# Editing an antibody against a (2Fe-2S)-binding protein

The target is a (2Fe-2S)-binding protein from Eubacteriales, or possibly one domain of it: MTAEEYIKDKLTKTCPCTQVTRLKIKEAIAGGADSLDKIKQATGAMTGCCKGRRCRGSIEEMLKDSKNE

The starting antibody Fv, with heavy (H:) and light (L:) chains each numbered sequentially, is: VH: EVQLLESGGGVVQPGGSLRLSCAASGFRLYWATMNWVRQAPGRGLEWVSAIGAFYDTTYYADSVKGRFTISRDNSKNTLYLQMNSLRAEDTAVYYCAKEHRKYIGGQRGKFIGYWGQGTLVTVSS VL: DIVMTQSPLSLPVTPGEPASISCRSSQSLLDSNGNNYLDWYLQKPGQSPQLLIYLASNRASGVPDRFSGSGSGTDFTLKISRVEAEDVGVYYCMQNVDDRPTFGQGTRLEIK

Predicted starting complex, target first:
């Protein structure tokens, strides 16, 4: 159970243009980045050629999941 | 709101074993570094063990290394401490505690921000 | 391991007067990001510890502004500008710069 989620997070490149993984984004969120701008600054996500068009939704979902209320 | 509820404490003989549980609510355990901290009766606080967020990297105080095992089940949102080869000096209230990380003026910081009520372990012959 | 030394270990105070608690570490608690990983906790009688100050000088939510933290590197101070009856308990400093937290011995604050 836990291992499956970790493997997905480690290997999935949420932002392919910049090679930023789900894990890197979650680490930034866990470290206190609570907005898209803070996540962008902490990880480099959404700075590639697509300017976040491909990954913005996934990052927003991860932010929501981190609160899980 | 973050809540932590320890259980599994009790009276055990030296050399015995106990497993402590910490039920977490208000956050997903997978996202958090978690700690066990203990306090012997009338004594100060002593850190016991930690398990890291996302990947289960574990850390132990020298006094418990090889005898205690920290673990968690993220599907049950529950942290565990398996205590083996218990000694009289392990008698304490055991607290579950959650690390919190926060941006402070653009800087990342970390601290233990949330504590449970504790569960008492008594090791006596 | 990093040794944390508190002084005094016992602190009787008259209500309304200031109090000051010192905490010294055997190694610097300042990391490369400029954070001092020194926290202060209060354990009121019969309760679990509660966070007062994090990262040397930041008050936790709900903590009155009469509590303040200061210091850097190896020397830190917790000050209470006017002690109230609800402030009684044991105060602990804790470091977490190396992911192996260690606590000071505790300072018991008592009224009188």
């Amino acid at each position: 159970m836990t291992a499956e989620e970790y493997i997905k997070d480690k290997l999935t490149k949420t932002c392919p243009c910049t090679q930023v993984t789900r894990l890197k984004i979650k680490e930034a969120i866990a470290g206190g980045a609570d907005s898209l701008d803070k996540i962008k600054q902490a990880t480099g996500a959404m700075t590639g050629c697509c300017k976040g068009r491909r990954c913005r939704g996934s990052i927003e979902e991860m932010l929501k999941d981190s609160k899980n209320e | 709101e973050v809540q932590l509820l320890e259980s599994g404490g009790g009276v055990v003989q030296p050399g015995g074993s106990l497993r402590l549980s910490c039920a977490a609510s208000g956050f997903r355990l997978y996202w958090a570094t978690m700690n066990w901290v203990r306090q012997a009766p009338g004594r100060g606080l002593e850190w016991v063990s930690a398990i890291g967020a996302f990947y289960d990297t574990t850390y132990y105080a020298d006094s418990v290394k090889g005898r205690f095992t920290i673990s968690r089940d993220n599907s049950k949102n529950t942290l565990y401490l398996q205590m083996n080869s218990l000694r009289a000096e392990d008698t304490a209230v055991y607290y579950c505690a959650k690390e919190h990380r926060k941006y402070i003026g653009g800087q990342r910081g970390k601290f233990i921000g949330y504590w449970g009520q504790g569960t008492l372990v008594t090791v006596s012959s | 391991d990093i040794v944390m030394t508190q002084s005094p270990l016992s602190l009787p105070v008259t209500p309304g007067e200031p109090a000051s608690i010192s905490c010294r570490s055997s190694q610097s608690l300042l990391d490369s990001n400029g954070n001092n990983y020194l926290d202060w906790y209060l354990q009121k009688p019969g309760q679990s510890p509660q966070l007062l100050i994090y990262l040397a000088s930041n008050r936790a939510s709900g903590v009155p502004d009469r509590f303040s933290g200061s210091g850097s590197g190896t020397d830190f101070t917790l000050k209470i500008s006017r002690v109230e009856a609800e402030d009684v308990g044991v105060y602990y400093c804790m470091q977490n710069v190396d992911d192996r937290p260690t606590f000071g011995q505790g300072t018991r604050l008592e009224i009188k």

Every structure and effect on binding described here comes from computation, not experiment.

## H:Tyr30Glu + H:Tyr55Thr + H:Arg101Phe

What happens when each heavy-chain loop receives one edit? The predicted effect is negative. Neither design has a reliable pose, so contacts cannot explain it, and the start remains the baseline.

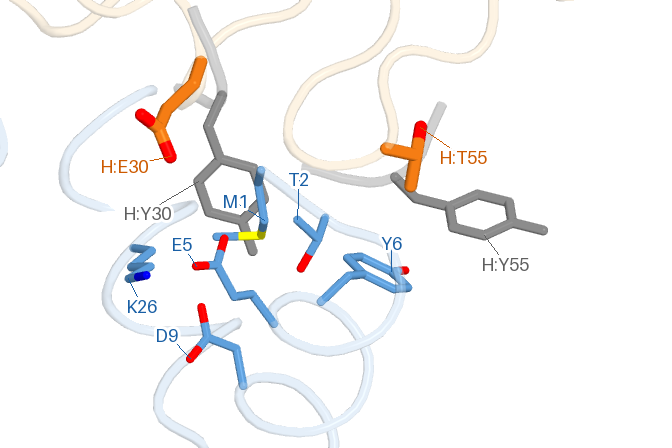
H:Tyr30Glu and H:Tyr55Thr near target Glu5, Tyr6, Asp9 and Lys26, with old side chains gray, new ones orange and target residues blue. Dashes in these pictures mark polar contacts in a single prediction; the text goes by what most predictions agree on, which may be fewer bonds.

## H:Ile104Glu + H:Arg108His

What if CDR-H3 gains an acid and trades arginine for histidine? This is predicted to be highly advantageous and becomes the baseline. A defined pose emerges: H:Glu104 forms a salt bridge with target Lys38, while H:His108 rests on target Gly31 and hydrogen-bonds to its backbone. Both charge pairing and backbone recognition may contribute.

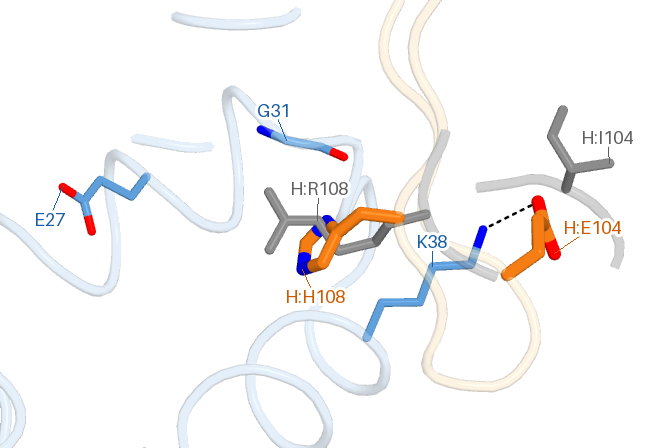
H:Arg108His and H:Ile104Glu with target Glu27, Gly31 and Lys38.

## H:Phe54Leu + H:Arg101His + L:Asp98Glu

How do smaller residues in CDR-H2 and CDR-H3 fare alongside a longer CDR-L3 acid? The variant is superior by the score, and all three edits stay.

H:Leu54 keeps phenylalanine's packing on target Lys26 and Ala30 and adds Glu27, perhaps because a branched chain fits this helix better. H:His101 retains target Gly31 but leaves Ala30, and H:Tyr30 stops packing on target Lys26. Neither acid at L:98 makes a lasting contact.

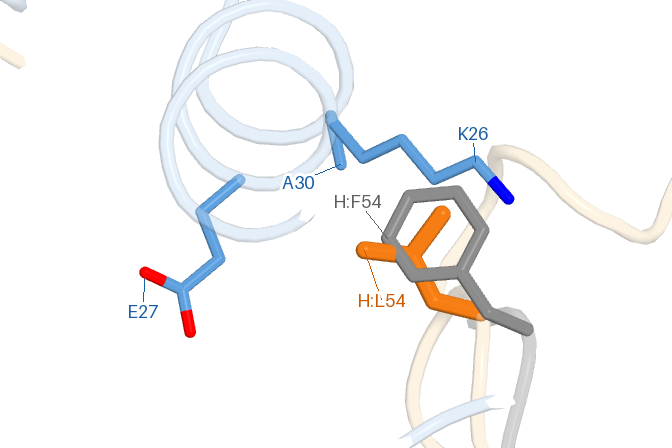
H:Phe54Leu with target Lys26, Glu27 and Ala30.

## H:Lys102Ile + H:Gly113Asp

Does shifting CDR-H3 toward negative charge matter? It is predicted to be beneficial, giving a new baseline. The edited positions explain little: H:102 only grazes target Gly31 and Gly32 before and after, and H:113 has no stable partner. H:Trp31 gains packing on target Ala30, so the effect may be indirect.

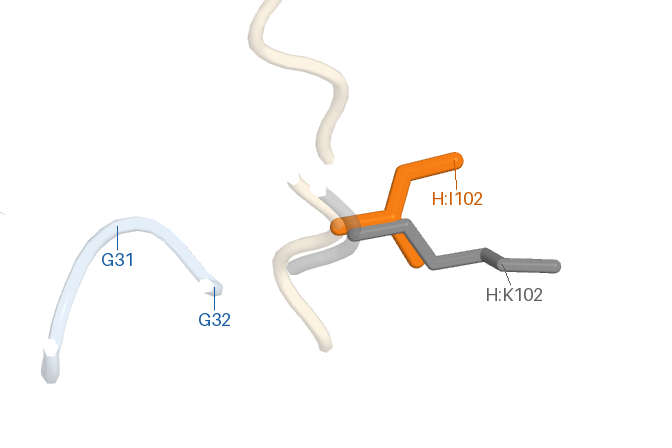
H:Lys102Ile with target Gly31 and Gly32.

## H:Phe27Val + H:Tyr55Trp

What comes of shrinking a CDR-H1 aromatic and enlarging one in CDR-H2? The pair is predicted to be damaging and is dropped.

H:Tyr55 packs on target Glu5, Tyr6, Asp9 and Leu23, with hydrogen bonds to Asp9 and, through backbone, Thr2. Tryptophan, bulkier and lacking the hydroxyl, lies against target Met1, Ala3 and Tyr6 instead. H:Tyr30 and H:Leu54 also pick up target Met1, apparently without compensating, while H:Asp56 loses target Thr2. H:Val27 gives up only a faint contact with target Glu69.

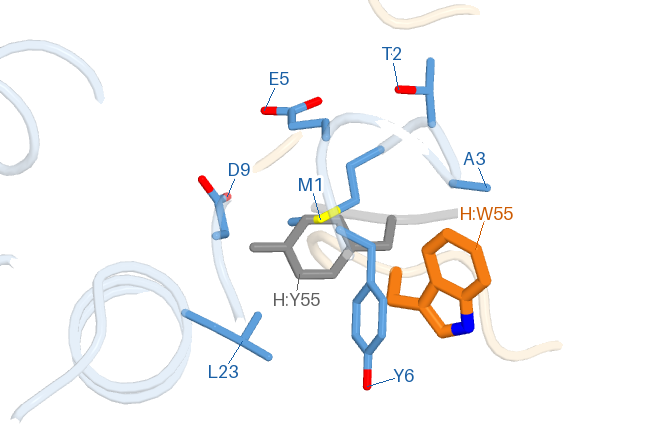
H:Tyr55Trp with target Met1, Tyr6, Asp9 and Leu23.

## H:Tyr30Glu + H:Trp31Ile + H:His101Gln

What if two CDR-H1 rings and one CDR-H3 ring are replaced? The predicted effect is strongly negative, no dependable pose remains, and the baseline stands.

H:Trp31 normally covers target Lys26, Ile29, Ala30, Met62, Asp65 and Ser66 and hydrogen-bonds to Asp65. Isoleucine offers neither that breadth nor a donor. H:Tyr30 hydrogen-bonds to target Glu5 and Lys26, and glutamate might repel Glu5. The packing of H:His101 on target Gly31 is also at stake.

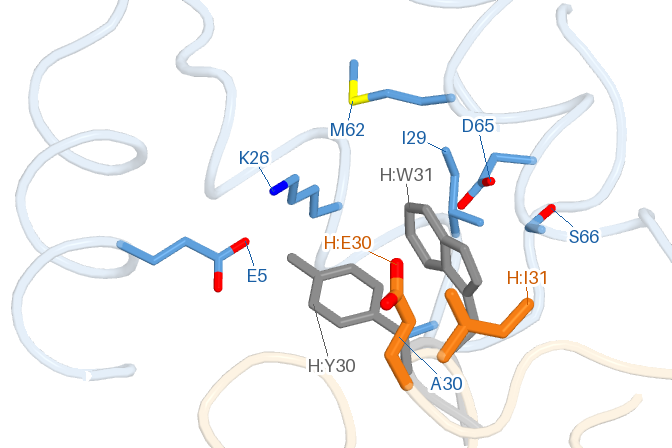
H:Trp31Ile and H:Tyr30Glu, overlaid on the baseline pose, with target Glu5, Lys26, Met62 and Asp65.

## H:Leu54His + H:Ile102Leu + H:Glu104Asp

How does a polar ring in CDR-H2 combine with two conservative CDR-H3 swaps? The variant is inferior by the score and is set aside. H:His54 keeps target Lys26 but loses Glu27 and Ala30. H:Asp104 forms no salt bridge with target Lys38, probably because it is one carbon shorter than glutamate. H:Leu102 remains marginal, like isoleucine.

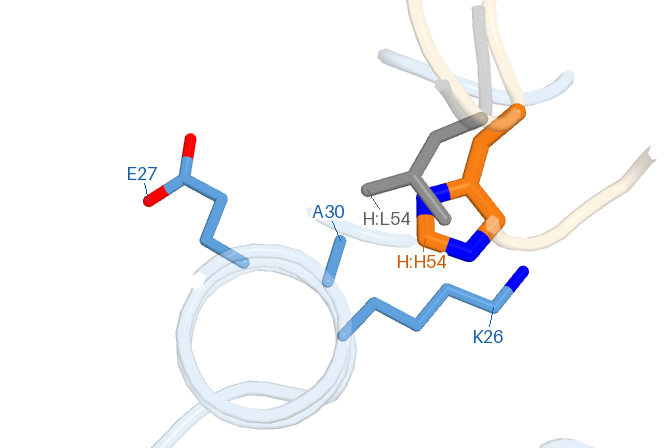
H:Leu54His with target Lys26, Glu27 and Ala30.

## H:Ala32Lys + L:Val97Ile + L:Asp99Asn

What does a CDR-H1 lysine do together with two modest CDR-L3 changes? The predicted effect is positive, and this becomes the baseline. None of these positions holds a steady target contact before or after, and H:Tyr55 even loses its backbone hydrogen bond with target Thr2. The contacts leave the gain unexplained.

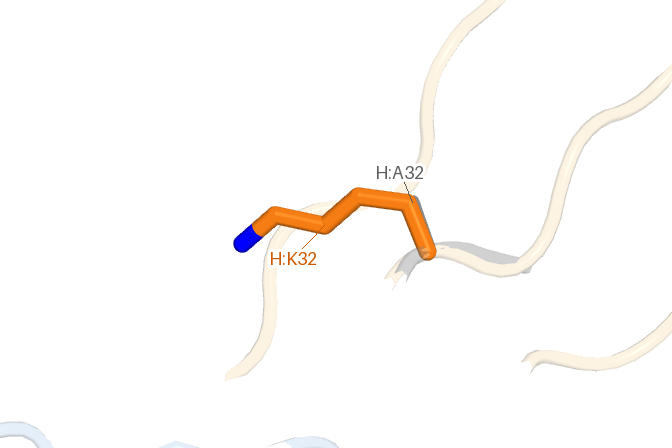
H:Ala32Lys, with no target residue near enough to draw.

## H:Ala53Ser + H:Gly105Phe + H:Gly106Glu

What if three tiny residues in CDR-H2 and CDR-H3 grow? The change is predicted to be neutral and is not adopted. H:Ser53 brushes target Ala30 as alanine does. Both glycines skim target Gln41, which H:Glu106 still does and H:Phe105 does not. These peripheral positions seem to have room for variation.

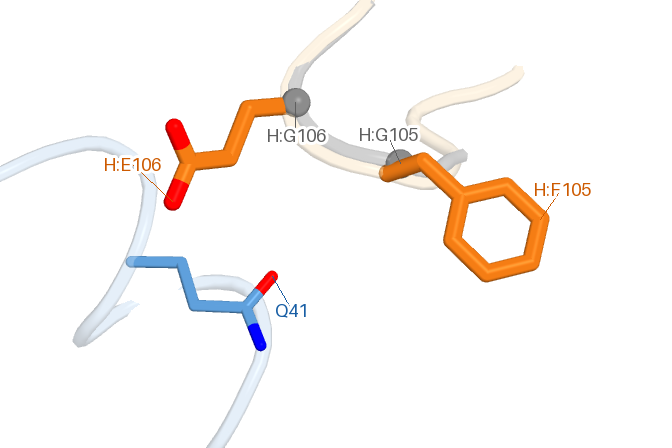
H:Gly106Glu and H:Gly105Phe with target Gln41.

## H:Tyr30Leu + H:Gly106Val

How do branched hydrophobic residues fare in CDR-H1 and CDR-H3? They are predicted to be severely deleterious and are discarded.

Leucine cannot make tyrosine's hydrogen bonds to target Glu5 and Lys26, and merely brushes Met1 and Asp65. H:Trp31 also loses packing on target Met62, and H:Tyr55 on target Glu5 and Asp9, suggesting that H:Tyr30 helps position its neighbours. H:Val106 loses little contact, just target Gln41, but could restrict the loop.

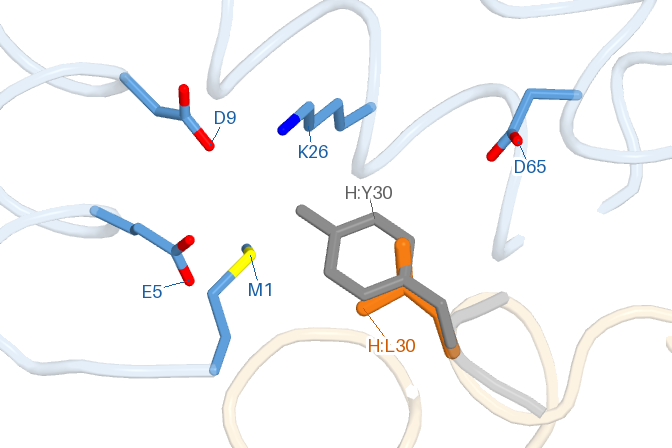
H:Tyr30Leu with target Met1, Glu5, Lys26 and Asp65.

## H:Trp31Lys + H:Ala53Leu

What about lysine in CDR-H1 with leucine in CDR-H2? The variant is far inferior by the score, has no reliable pose and is not kept. Lysine could in principle pair with target Asp65, but is a poor substitute for a flat ring over Ile29 and Met62. H:Leu53 might also crowd target Ala30, which alanine only brushes.

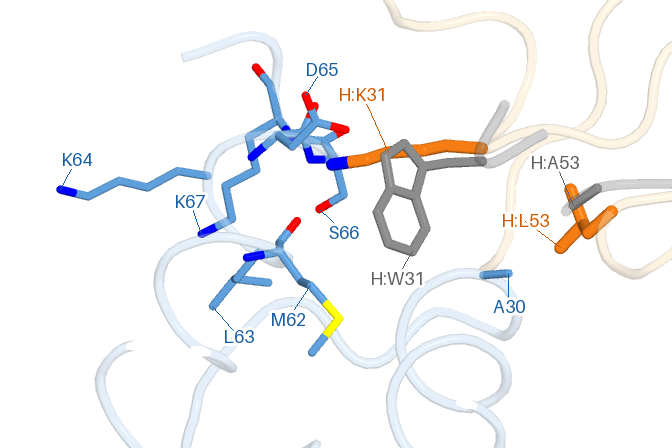
H:Trp31Lys and H:Ala53Leu, overlaid on the baseline pose, with target Ala30, Met62 and Asp65.

## H:Leu54Ala + H:Gly106Arg

What follows from trimming a CDR-H2 side chain and adding a CDR-H3 arginine? The predicted effect is negative, so the baseline holds. H:Ala54 seems too short for leucine's packing on target Lys26, Glu27 and Ala30, and only grazes Glu5. H:Arg106 finds no steady partner, losing glycine's slight contact with target Gln41.

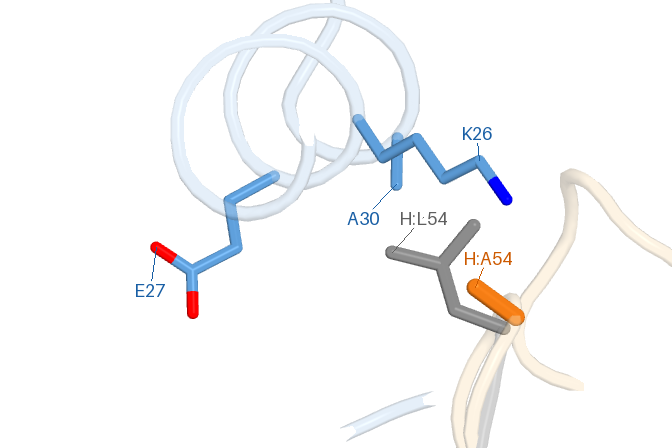
H:Leu54Ala with target Lys26, Glu27 and Ala30.

## H:Trp31Asp + H:Tyr103Gly + H:Gly105Asp

What if CDR-H1 and CDR-H3 each trade away a ring and gain an acid? This is predicted to be very damaging, yields no defined pose and is dropped.

H:Tyr103 spreads over target Gly32, Ala33, Lys38, Gln41 and Ala42, with a backbone hydrogen bond to Lys38, and glycine has no side chain to cover that surface. H:Asp31 would put negative charge near target Asp65. The role of H:Asp105, at the interface's edge, is unclear.

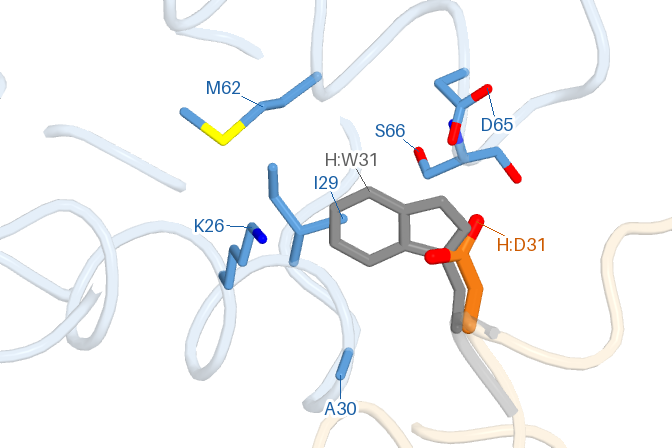
H:Trp31Asp, overlaid on the baseline pose, with target Lys26, Ile29, Met62 and Asp65.

## H:Trp31Asn + H:Tyr103Ile + H:His108Tyr

How do an amide in CDR-H1 and isoleucine and tyrosine in CDR-H3 perform? The predicted effect is sharply negative, the pose becomes uncertain, and the baseline stays. Asparagine can donate a hydrogen bond but lacks tryptophan's surface, and isoleucine is less broad than tyrosine. H:Tyr108 may be too long to reproduce histidine's bond to the target Gly31 backbone.

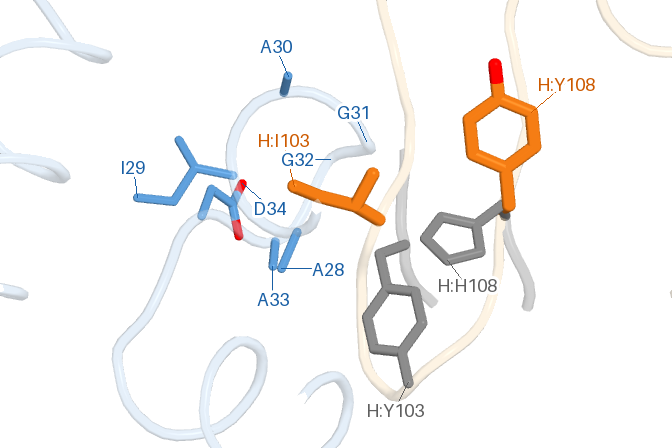
H:Tyr103Ile and H:His108Tyr, overlaid on the baseline pose, with target Gly31, Gly32 and Ala33.

## H:Arg28Tyr + H:Tyr55Val + H:Ile102Leu

What if CDR-H1 gains a tyrosine, CDR-H2 loses one and CDR-H3 takes leucine? The variant is predicted to be deleterious and is not retained.

H:Tyr28 packs on target Asp65 and Asn68 and hydrogen-bonds to Asn68, but cannot make arginine's salt bridge with Asp65. H:Val55 packs on target Met1 and Tyr6, giving up Glu5, Asp9 and Leu23. As with tryptophan here, the Asp9 hydrogen bond disappears and neighbours engage Met1, suggesting a specific need for tyrosine. H:Trp31 loses target Met62, while H:Leu102 stays peripheral.

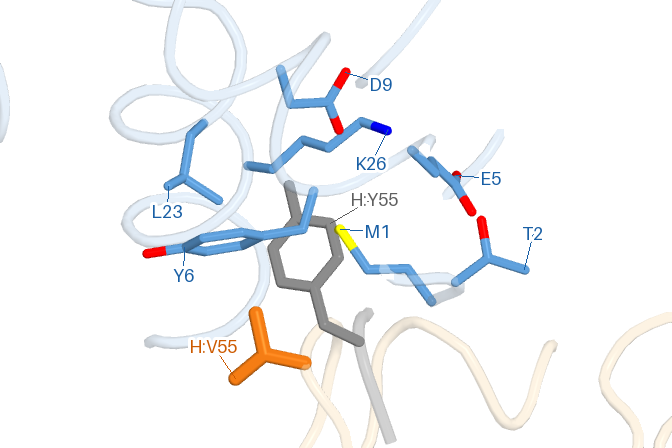
H:Tyr55Val with target Met1, Tyr6, Asp9 and Leu23.

## H:Gly26Leu + H:Phe27Thr + H:Leu54Trp

How does reshaping the start of CDR-H1 combine with tryptophan in CDR-H2? The result is much inferior by the score, lacks a trustworthy pose and is discarded. Tryptophan may be too bulky for leucine's place against target Lys26, Glu27 and Ala30. H:Gly26 and H:Phe27 only skim target Asn68, but replacing them could distort their loop.

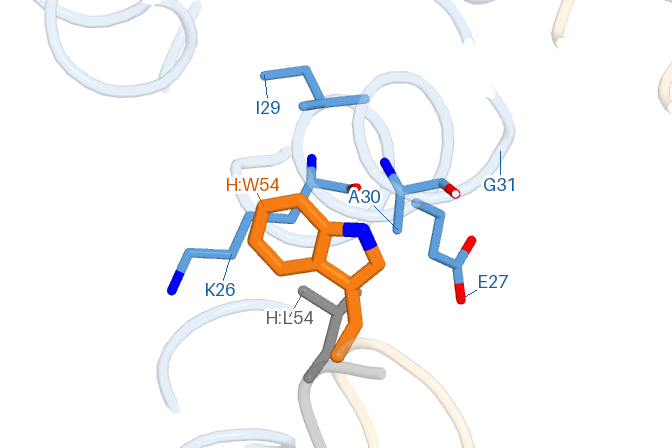
H:Leu54Trp, overlaid on the baseline pose, with target Lys26, Glu27 and Ala30.

## H:His101Met + H:Tyr103Asp + H:Gly106Asp

What do a methionine and two aspartates do in CDR-H3? They are predicted to be damaging, leaving the baseline unchanged.

H:Asp103 keeps only target Gly32 from tyrosine's broad patch and forms no salt bridge with Lys38, so coverage seems more useful here than charge. H:Met101 holds target Gly31 but not Ala30, which histidine reaches in this baseline. H:Asp106 has no stable partner. H:His108 lets go of target Gly31, although H:Tyr55 regains its bond with target Thr2.

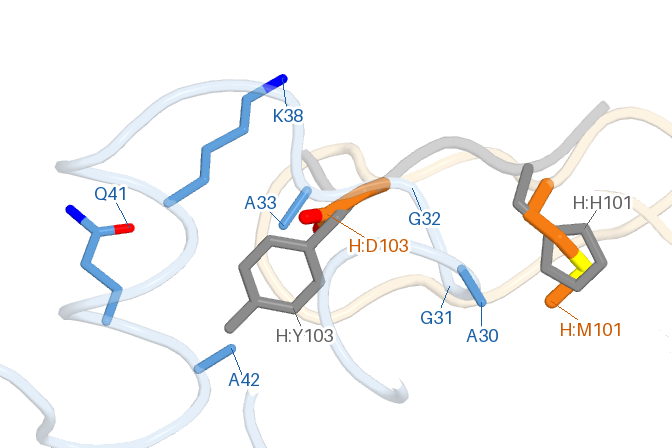
H:Tyr103Asp and H:His101Met with target Gly31, Gly32, Lys38 and Gln41.

## H:Arg28Asn + H:Trp31Val

What if two large CDR-H1 residues become compact? The predicted effect is heavily negative, with no reliable pose, and the edits are dropped. Asparagine lacks the charge for arginine's salt bridge to target Asp65, and valine lacks tryptophan's donor to that same residue and much of its packing surface. Either loss could contribute.

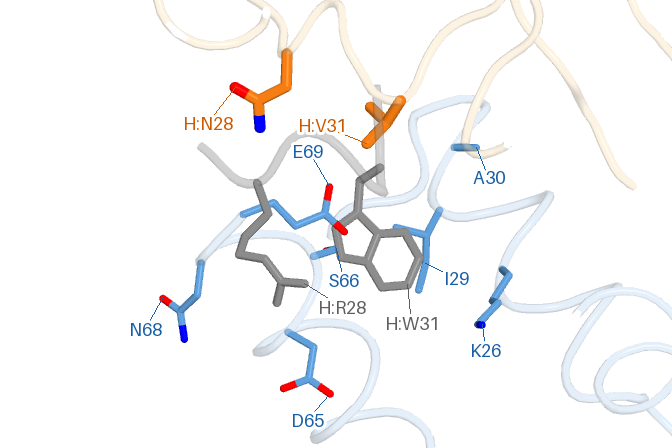
H:Trp31Val and H:Arg28Asn, overlaid on the baseline pose, with target Ile29, Asp65 and Asn68.

## What this target wants from a binder

The best design is far superior to the start by the score and has a confidently modelled interface. It carries H:Ala32Lys + H:Phe54Leu + H:Arg101His + H:Lys102Ile + H:Ile104Glu + H:Arg108His + H:Gly113Asp + L:Val97Ile + L:Asp98Glu + L:Asp99Asn.

Its sequence is: VH: EVQLLESGGGVVQPGGSLRLSCAASGFRLYWKTMNWVRQAPGRGLEWVSAIGALYDTTYYADSVKGRFTISRDNSKNTLYLQMNSLRAEDTAVYYCAKEHHIYEGGQHGKFIDYWGQGTLVTVSS VL: DIVMTQSPLSLPVTPGEPASISCRSSQSLLDSNGNNYLDWYLQKPGQSPQLLIYLASNRASGVPDRFSGSGSGTDFTLKISRVEAEDVGVYYCMQNIENRPTFGQGTRLEIK

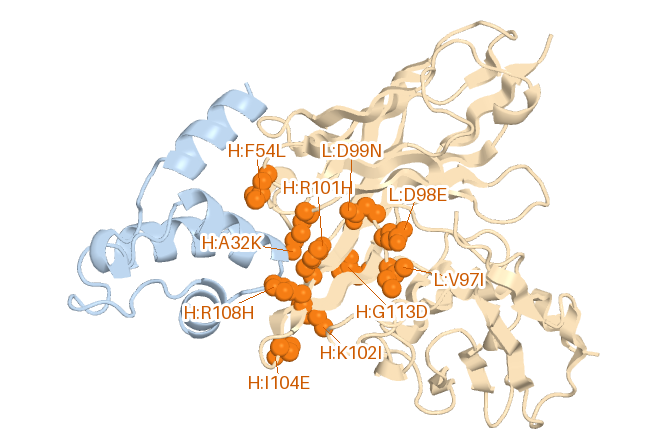
The final complex, with the target pale blue, the binder pale orange and side chains that differ from the start as orange spheres.

The predictions favor a heavy-chain interface built on aromatics that both pack and hydrogen-bond: H:Trp31 at target Ile29, Met62 and Asp65, H:Tyr30 at target Glu5 and Lys26, H:Tyr55 at target Tyr6 and Asp9, and H:Tyr103 across target Gly32, Ala33, Lys38, Gln41 and Ala42.

Around these, they favor long charged side chains, with H:Arg28 reaching target Asp65 and H:Glu104 reaching target Lys38. A medium hydrophobic residue suits H:54 beside target Ala30, and histidines at H:101 and H:108 suit target Gly31.

They disfavor replacing those aromatics, especially H:Trp31, shortening the acid at H:104, neutralizing H:28, or making H:54 tiny, polar or very bulky. Because every variant combines edits, each of these preferences is an inference.